The starting design is a 74-residue minibinder that lays its strands against the target, archease from Myxococcia.

Target sequence: MSGRGHRPLEHTADLAVELWAPDEASLLVEGARALVELLTDGAELHGSAERPVELEALDPEDRLVRWLGEVLFLASTEGFLVTDAALELAGSSLRGTMRGEPGATARLRSEIKAVTYHDLQLTRGPEGYRARVVFDV

Starting design: REYRRIDRYESVDGEPVVAVILDPREYARIKGNILTVLINGRRSILEDFDLDDVEDEDELFDYVEDLIEEIKSR

Folding the sequences together gives this model.
Amino acid sequence: MSGRGHRPLEHTADLAVELWAPDEASLLVEGARALVELLTDGAELHGSAERPVELEALDPEDRLVRWLGEVLFLASTEGFLVTDAALELAGSSLRGTMRGEPGATARLRSEIKAVTYHDLQLTRGPEGYRARVVFDV
Amino acid sequence: REYRRIDRYESVDGEPVVAVILDPREYARIKGNILTVLINGRRSILEDFDLDDVEDEDELFDYVEDLIEEIKSR
């Protein structure tokens, strides 16, 4: 495995992904890419626009879910499809800049109702961070 | 609205966590004896909460719903 990536988890009733990255900010970015890939069935996107983001959270696991929830919200309500982000993490909060394709509703192929806390996993090991996130479809 | 669920996970420090979600922006989290409510990114903490004081999941939902409505009315 490279130092960062994502893959769908098989053999579940719900849609879920595994994420890995060398640091927590990169893990959040991989999560956004995984979610948008699921929403668009892997469409090629042009991250021509930037948006600020600022979120508070209760802990790092909550931060992951709330971050992905924001990515989902922007995709579903505005068609802003995140392709990258530069995130600064402080305590359990985050802030920074998202890059994405604006007005891209036509690229959506799948509906995800929510990012959930169900069986949420976020672990740190010698090679970096891993996470498992379950989506409600 | 129709997004009511209770999710359970284990925090990085090994402590069990219960998340009570009414919608993506209104939820409570119970870790140890602390219940924390988030409403539109604003935190309210209710310390000295004991999960054993509620009998079932329906009662837990009702408790959290009532608490959120009380906070919103302040």
């Amino acid at each position: 495995m490279s130092g960062r990536g994502h893959r769908p988890l098989e053999h579940t009733a719900d849609l879920a992904v595994e994420l890995w990255a060398p640091d927590e900010a990169s893990l959040l970015v991989e999560g956004a890419r995984a979610l948008v890939e699921l929403l668009t069935d892997g469409a090629e996107l042009h991250g021509s626009a930037e948006r600020p983001v600022e979120l508070e959270a209760l802990d790092p696991e909550d931060r992951l879910v709330r971050w992905l929830g924001e990515v989902l919200f922007l995709a579903s309500t505005e068609g802003f499809l995140v392709t990258d982000a530069a995130l600064e993490l402080a305590g359990s909060s985050l802030r920074g800049t998202m890059r994405g394709e604006p007005g891209a509703t036509a690229r959506l192929r799948s509906e995800i109702k929510a990012v959930t806390y169900h069986d949420l996993q976020l672990t740190r090991g010698p090679e970096g961070y891993r996470a498992r996130v379950v989506f409600d479809v | 609205r129709e997004y009511r669920r209770i999710d359970r996970y284990e925090s990085v420090d090994g402590e069990p966590v219960v998340a009570v979600i009414l919608d993506p922006r209104e939820y409570a989290r119970i870790k140890g004896n602390i219940l924390t409510v988030l409403i539109n990114g604003r935190r309210s903490i209710l310390e000295d909460f004991d999960l054993d004081d509620v009998e079932d999941e329906d009662e837990l939902f009702d408790y959290v719903e009532d608490l959120i409505e009380e906070i919103k009315s302040r």

The binder's first strand runs along a target loop, with a backbone hydrogen bond from Arg8 to target Asp119. Binder Asp7, Tyr9, Ala19, Ile21 and Tyr27 gather around target Tyr117, while Arg29, Thr36 and Leu38 meet target Leu58. All structures and binding outcomes here are predicted, not measured. Mutations are always in the binder, and each trial is compared with the parent sequence, the best design so far.

## Trial 1

Problem: Would you expect E2P with R43F to help the binder engage the target?

Solution: Yes, it should help, and both mutations join the parent sequence. On strand 5, Arg43 only grazes target Glu56, Ala57 and Leu58, whereas phenylalanine packs against all three. Loop position 2 makes no lasting contact either way, so the nonpolar ring is the likelier cause.

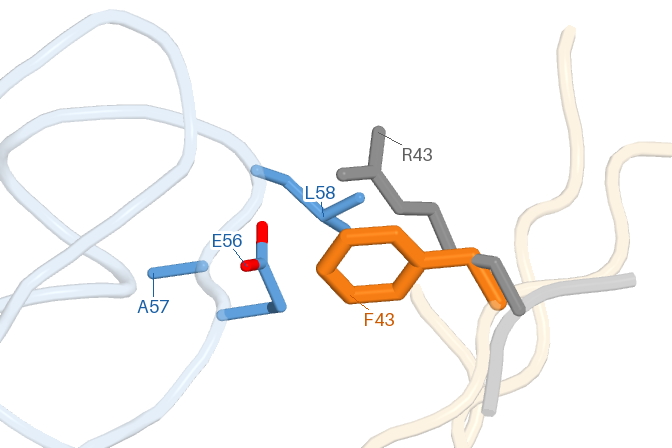
R43F beside target Glu56, Ala57 and Leu58, with the old side chain gray, the new one orange and target residues blue. In every panel, a dashed line is a polar contact in that particular model; the description keeps to bonds found in a majority of the models.

## Trial 2

Problem: True or false: D7Q with L38Y strengthens binding.

Solution: False; predicted binding weakens, and the parent sequence stays. Asp7 hydrogen-bonds to the backbone of target Tyr117 and rests against His118, while Leu38, on strand 4, lies against target Arg66. The variant cannot be placed reliably, so its contacts are unknown.

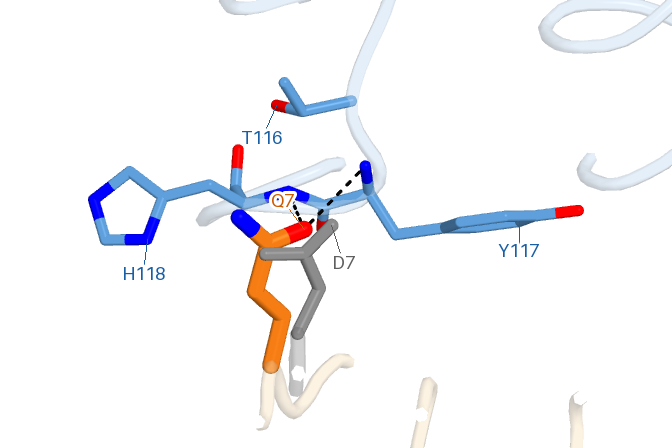
D7Q beside target Thr116, Tyr117 and His118.

## Trial 3

Problem: Tell me whether D7F, A19Y and R29F together affect binding.

Solution: They seem to: predicted binding weakens sharply, so none is kept. No dependable pose emerges. Phenylalanine cannot make Asp7's side-chain hydrogen bond, tyrosine may crowd the spot where Ala19 meets target Tyr117, and position 29 gives up the charge that pairs with target Asp59.

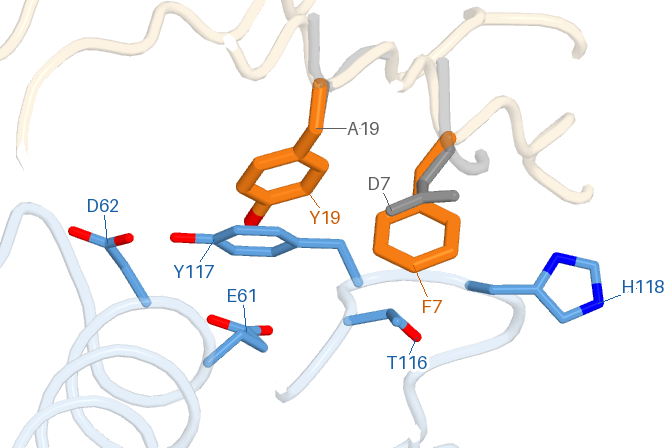
D7F and A19Y, laid onto the earlier design's pose, near target Tyr117 and His118.

## Trial 4

Problem: Would you expect R25F with L38Y to help?

Solution: No, predicted engagement is about the same, and the parent sequence stands. Loop residue 25 loses its salt bridge to target Glu70 and its contact with Phe73, while Tyr38 adds a hydrogen bond to target Arg66. These may cancel. That Tyr38 is tolerated here casts suspicion on D7Q in trial 2.

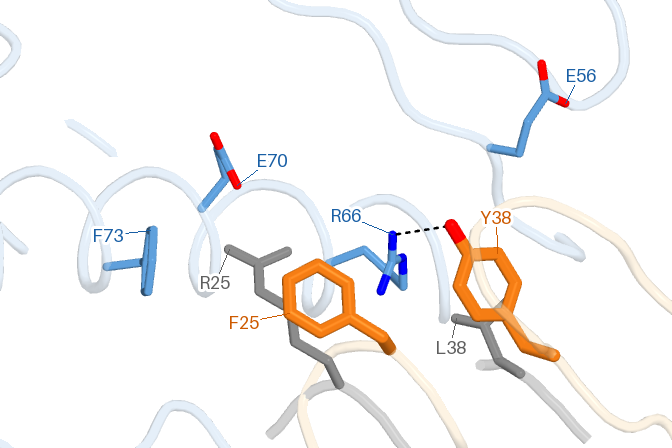
L38Y and R25F near target Arg66, Glu70 and Phe73.

## Trial 5

Problem: True or false: I21V with I34T strengthens binding.

Solution: True, modelled binding improves, and both are kept. On strand 2, Ile21 hardly reaches target Tyr117, yet the smaller valine packs against it, perhaps by letting the surfaces settle closer. Position 34 stays clear of the target.

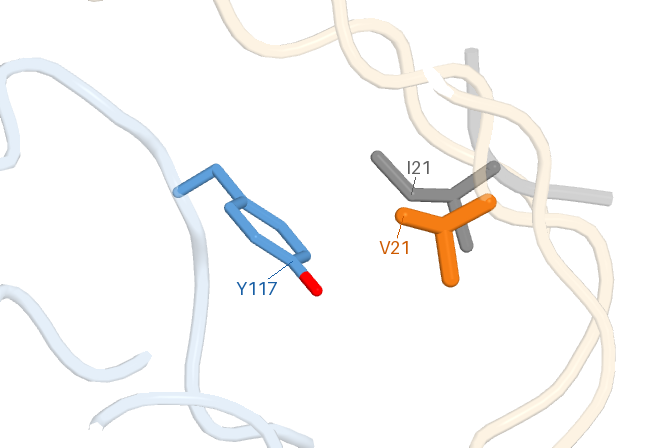
I21V beside target Tyr117.

## Trial 6

Problem: Tell me whether S11N, R29F and K31V together affect binding.

Solution: They seem to: predicted binding improves, and all three carry forward. On strand 3, position 29 trades its salt bridge with target Asp59 for a ring that contacts Leu58, Asp62 and Tyr117, plausibly covering their nonpolar parts. Binder Tyr9 gains a hydrogen bond to Asp59, although Tyr27 loses one to Asp62. Asn11 only brushes the target, and Val31 makes no lasting contact.

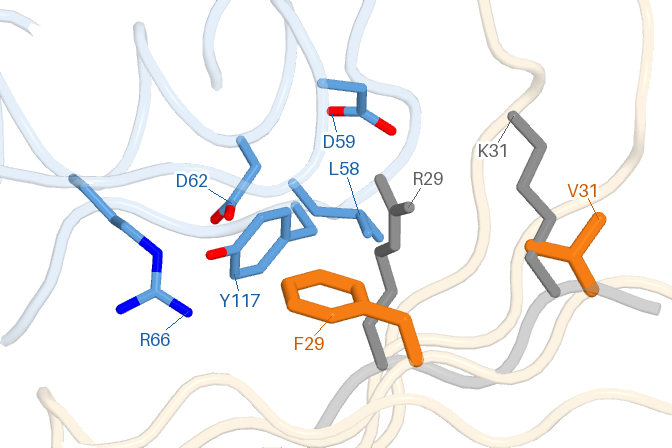
R29F and K31V near target Leu58, Asp59, Asp62 and Tyr117.

## Trial 7

Problem: Would you expect Y27I with F29V to help?

Solution: No, it should greatly hinder engagement, and both are dropped. Both original rings lie against target Tyr117, with Tyr27 also on Arg66 and Phe29 on Leu58 and Asp62. The variant has no trustworthy pose; two smaller, branched side chains may leave this surface poorly covered.

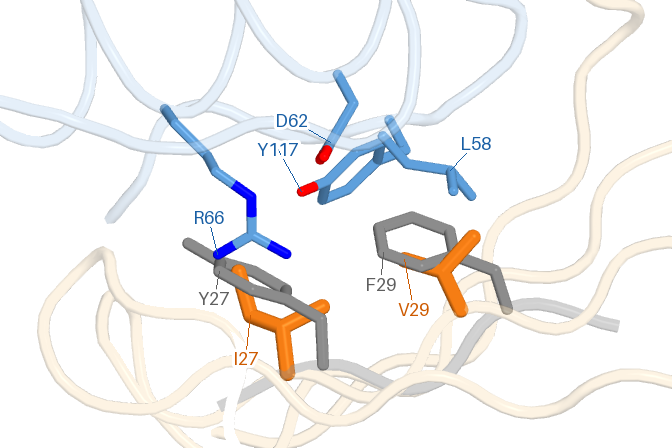
F29V and Y27I near target Leu58, Asp62, Arg66 and Tyr117.

## Trial 8

Problem: True or false: D7E with F29R strengthens binding.

Solution: False; predicted binding is much weaker, with no reliable pose, and neither is kept. Glutamate preserves Asp7's charge but may be too long for the hydrogen bond to target Tyr117's backbone. Phe29's ring disappears too, so either mutation could be responsible.

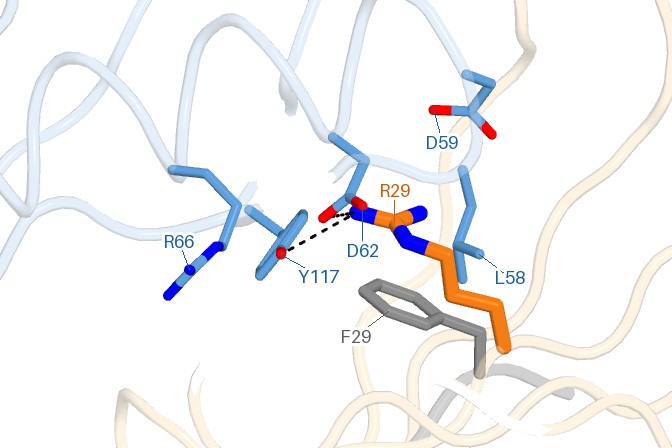
F29R near target Leu58, Asp59, Asp62 and Tyr117.

## Trial 9

Problem: Tell me whether R25Q with L38V affects binding.

Solution: It seems to: computed binding weakens greatly, and the parent sequence stays. Gln25 gives up target Glu70 and Phe73 and merely skims Arg66. Val38 loses leucine's contacts with target Glu56, Ala57 and Arg66. Unlike in trial 4, position 38 offers nothing in return, which may explain the difference.

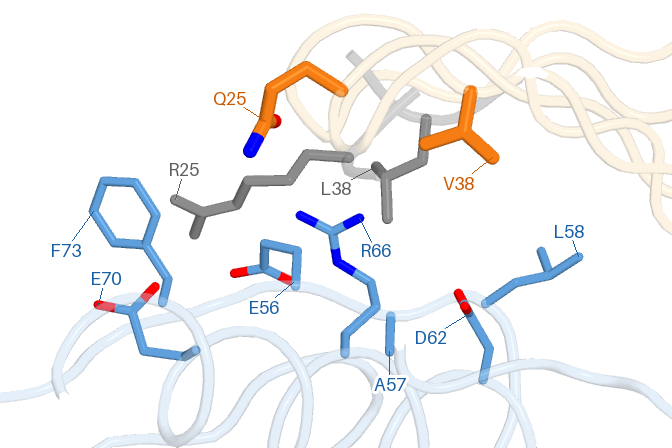
L38V and R25Q near target Glu56, Ala57, Arg66, Glu70 and Phe73.

## Trial 10

Problem: Would you expect P24N with L38S to help?

Solution: Yes, it should, and both enter the parent sequence. Serine also gives up leucine's packing, but its hydroxyl hydrogen-bonds to target Arg66, which valine's side chain cannot do. Binder Phe43 picks up target Glu56, while Tyr3 loses Ala114 and Asp136. Loop position 24 stays off the interface, though it could affect the binder's shape.

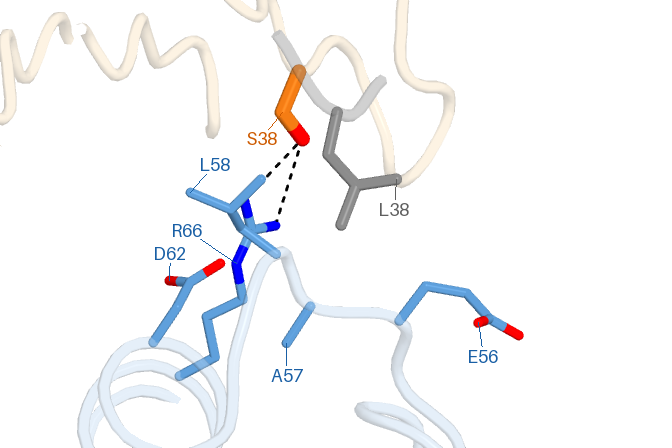
L38S near target Glu56, Ala57, Leu58 and Arg66.

## Trial 11

Problem: True or false: D7I with A19D strengthens binding.

Solution: False; predicted binding falls steeply, and both are discarded. The variant cannot be positioned with confidence. Isoleucine lacks Asp7's hydrogen-bonding group, and Asp19 would put a charge where alanine's methyl meets target Tyr117.

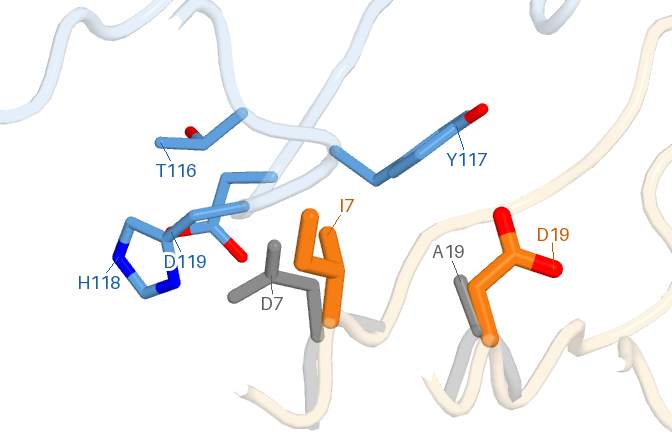
D7I and A19D, laid onto the earlier design's pose, near target Tyr117 and His118.

## Trial 12

Problem: Tell me whether V12G with Y27S affects binding.

Solution: It seems to: modelled binding improves, and both are adopted. Gly12 keeps the loop's backbone hydrogen bond to target Glu61, which needs no side chain. Ser27 swaps packing on target Arg66 and Tyr117 for a hydrogen bond to Arg66, and binder Tyr3 regains Ala114 and Asp136. A ring at position 27 thus seems dispensable, at least with Phe29 present.

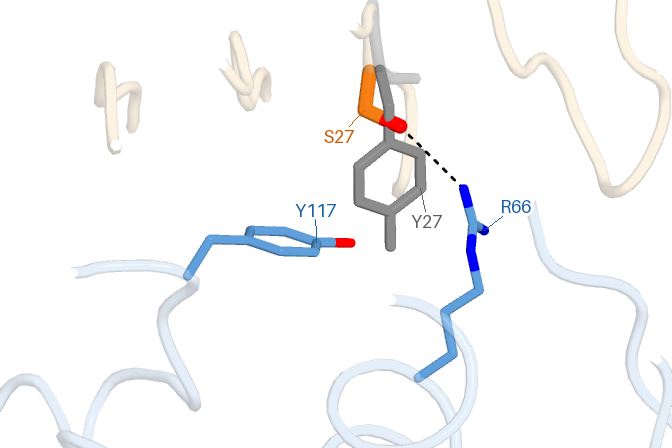
Y27S beside target Arg66 and Tyr117.

## Trial 13

Problem: Would you expect F29R with F43R to help?

Solution: No, it should hinder engagement badly, so both rings stay. Arg29 still touches target Leu58, hydrogen-bonds to Tyr117 and pairs with Asp62, but its positive charge sits close to Arg66. Arg43 loses the Glu56 to Leu58 patch, and binder Ser27 and Tyr3 lose their hydrogen bonds. The new polar contacts apparently cannot make up for this.

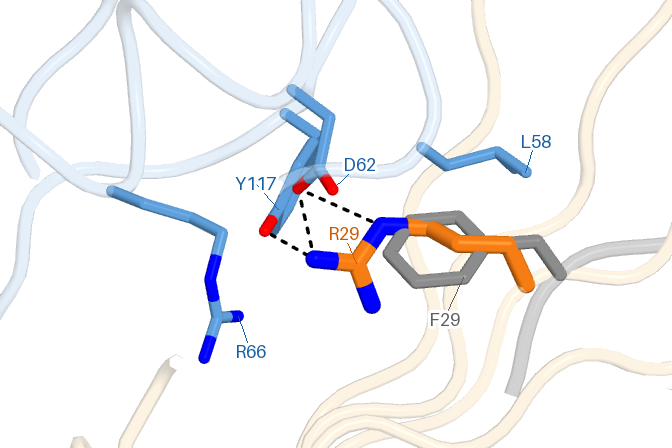
F29R among target Leu58, Asp62, Arg66 and Tyr117.

## Trial 14

Problem: True or false: E10K, N11D and F29R together strengthen binding.

Solution: False; predicted binding is far weaker, and none is retained. Positions 10 and 11, on strand 1, scarcely meet the target before or after. Arg29 pairs with target Asp59 but leaves Asp62 and Tyr117, and binder Tyr9 loses its hold on Asp59. Losing the ring is the likeliest cause, though it is not tested alone.

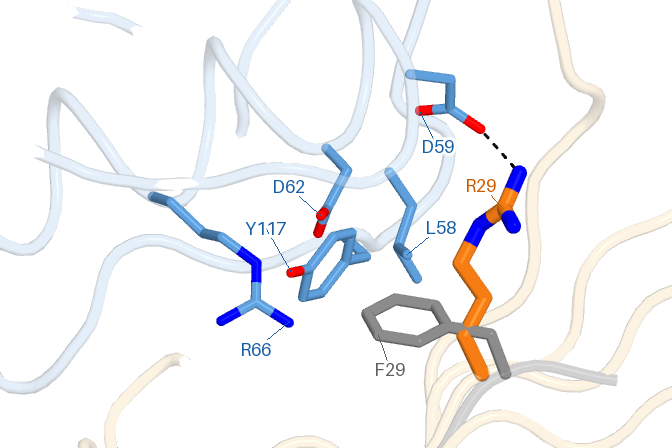
F29R near target Leu58, Asp59, Asp62 and Tyr117.

## Trial 15

Problem: Tell me whether R8Y with F43W affects binding.

Solution: It seems to: predicted binding weakens markedly, and the parent sequence holds. Tyr8 keeps the backbone bond to target Asp119. Trp43 still covers target Ala57 and Leu58 but exchanges Glu56 for Arg66. These modest contact changes do not explain so large a drop.

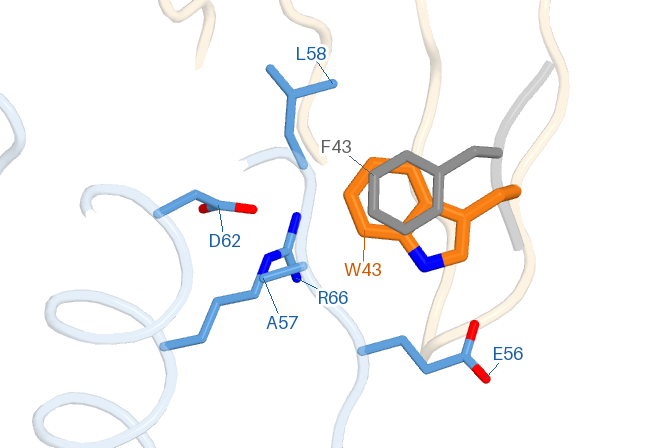
F43W near target Glu56, Ala57, Leu58 and Arg66.

## Trial 16

Problem: Would you expect E10D with F43V to help?

Solution: No, it should strongly hinder engagement, and neither is kept. Position 10 remains marginal, while Val43 loses target Glu56, Ala57 and Leu58, and binder Tyr9 stops packing on Asp59. Valine is nonpolar but probably too short to reach the patch.

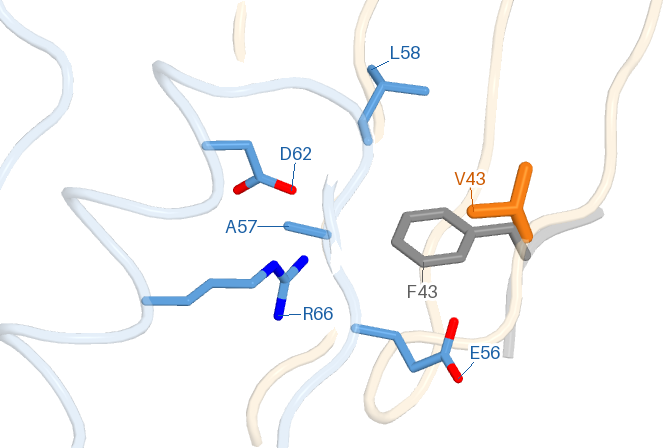
F43V near target Glu56, Ala57 and Leu58.

## What the target wants

The best design comes from trial 12. It carries E2P, S11N, V12G, I21V, P24N, Y27S, R29F, K31V, I34T, L38S and R43F, and is predicted to bind far better than the start, with a confidently modelled interface.

Final design: RPYRRIDRYENGDGEPVVAVVLDNRESAFIVGNTLTVSINGRFSILEDFDLDDVEDEDELFDYVEDLIEEIKSR

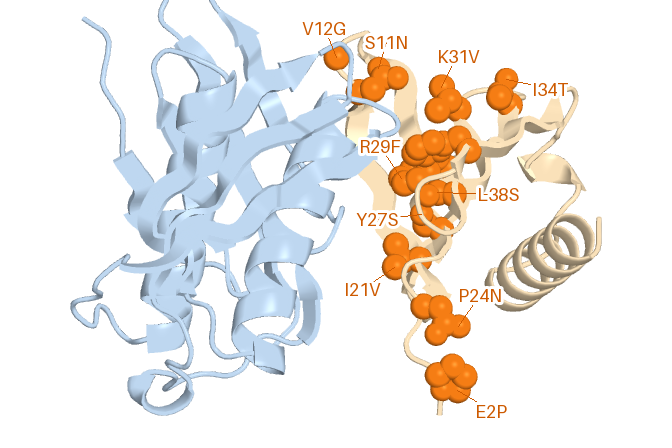
The final complex, with the target pale blue, the binder pale orange and side chains that differ from the start as orange spheres.

The predictions favor keeping the binder's first strand anchored: Asp7 and Arg8 bond to the target backbone at Tyr117 and Asp119, Tyr3 and Arg5 meet Asp136, and Tyr9 reaches Asp59, Glu61, Tyr117 and Leu120.

They also favor phenylalanine at binder positions 29 and 43, both on target Leu58, and small nonpolar residues at 19 and 21 against Tyr117. Serines at 27 and 38 suit target Arg66, and binder Arg25 pairs with Glu70.

Because mutations come in groups, individual effects remain inferences. Still, the predictions argue against replacing Asp7, putting bulk or charge at 19, using valine at 38, or exchanging either phenylalanine for arginine or valine.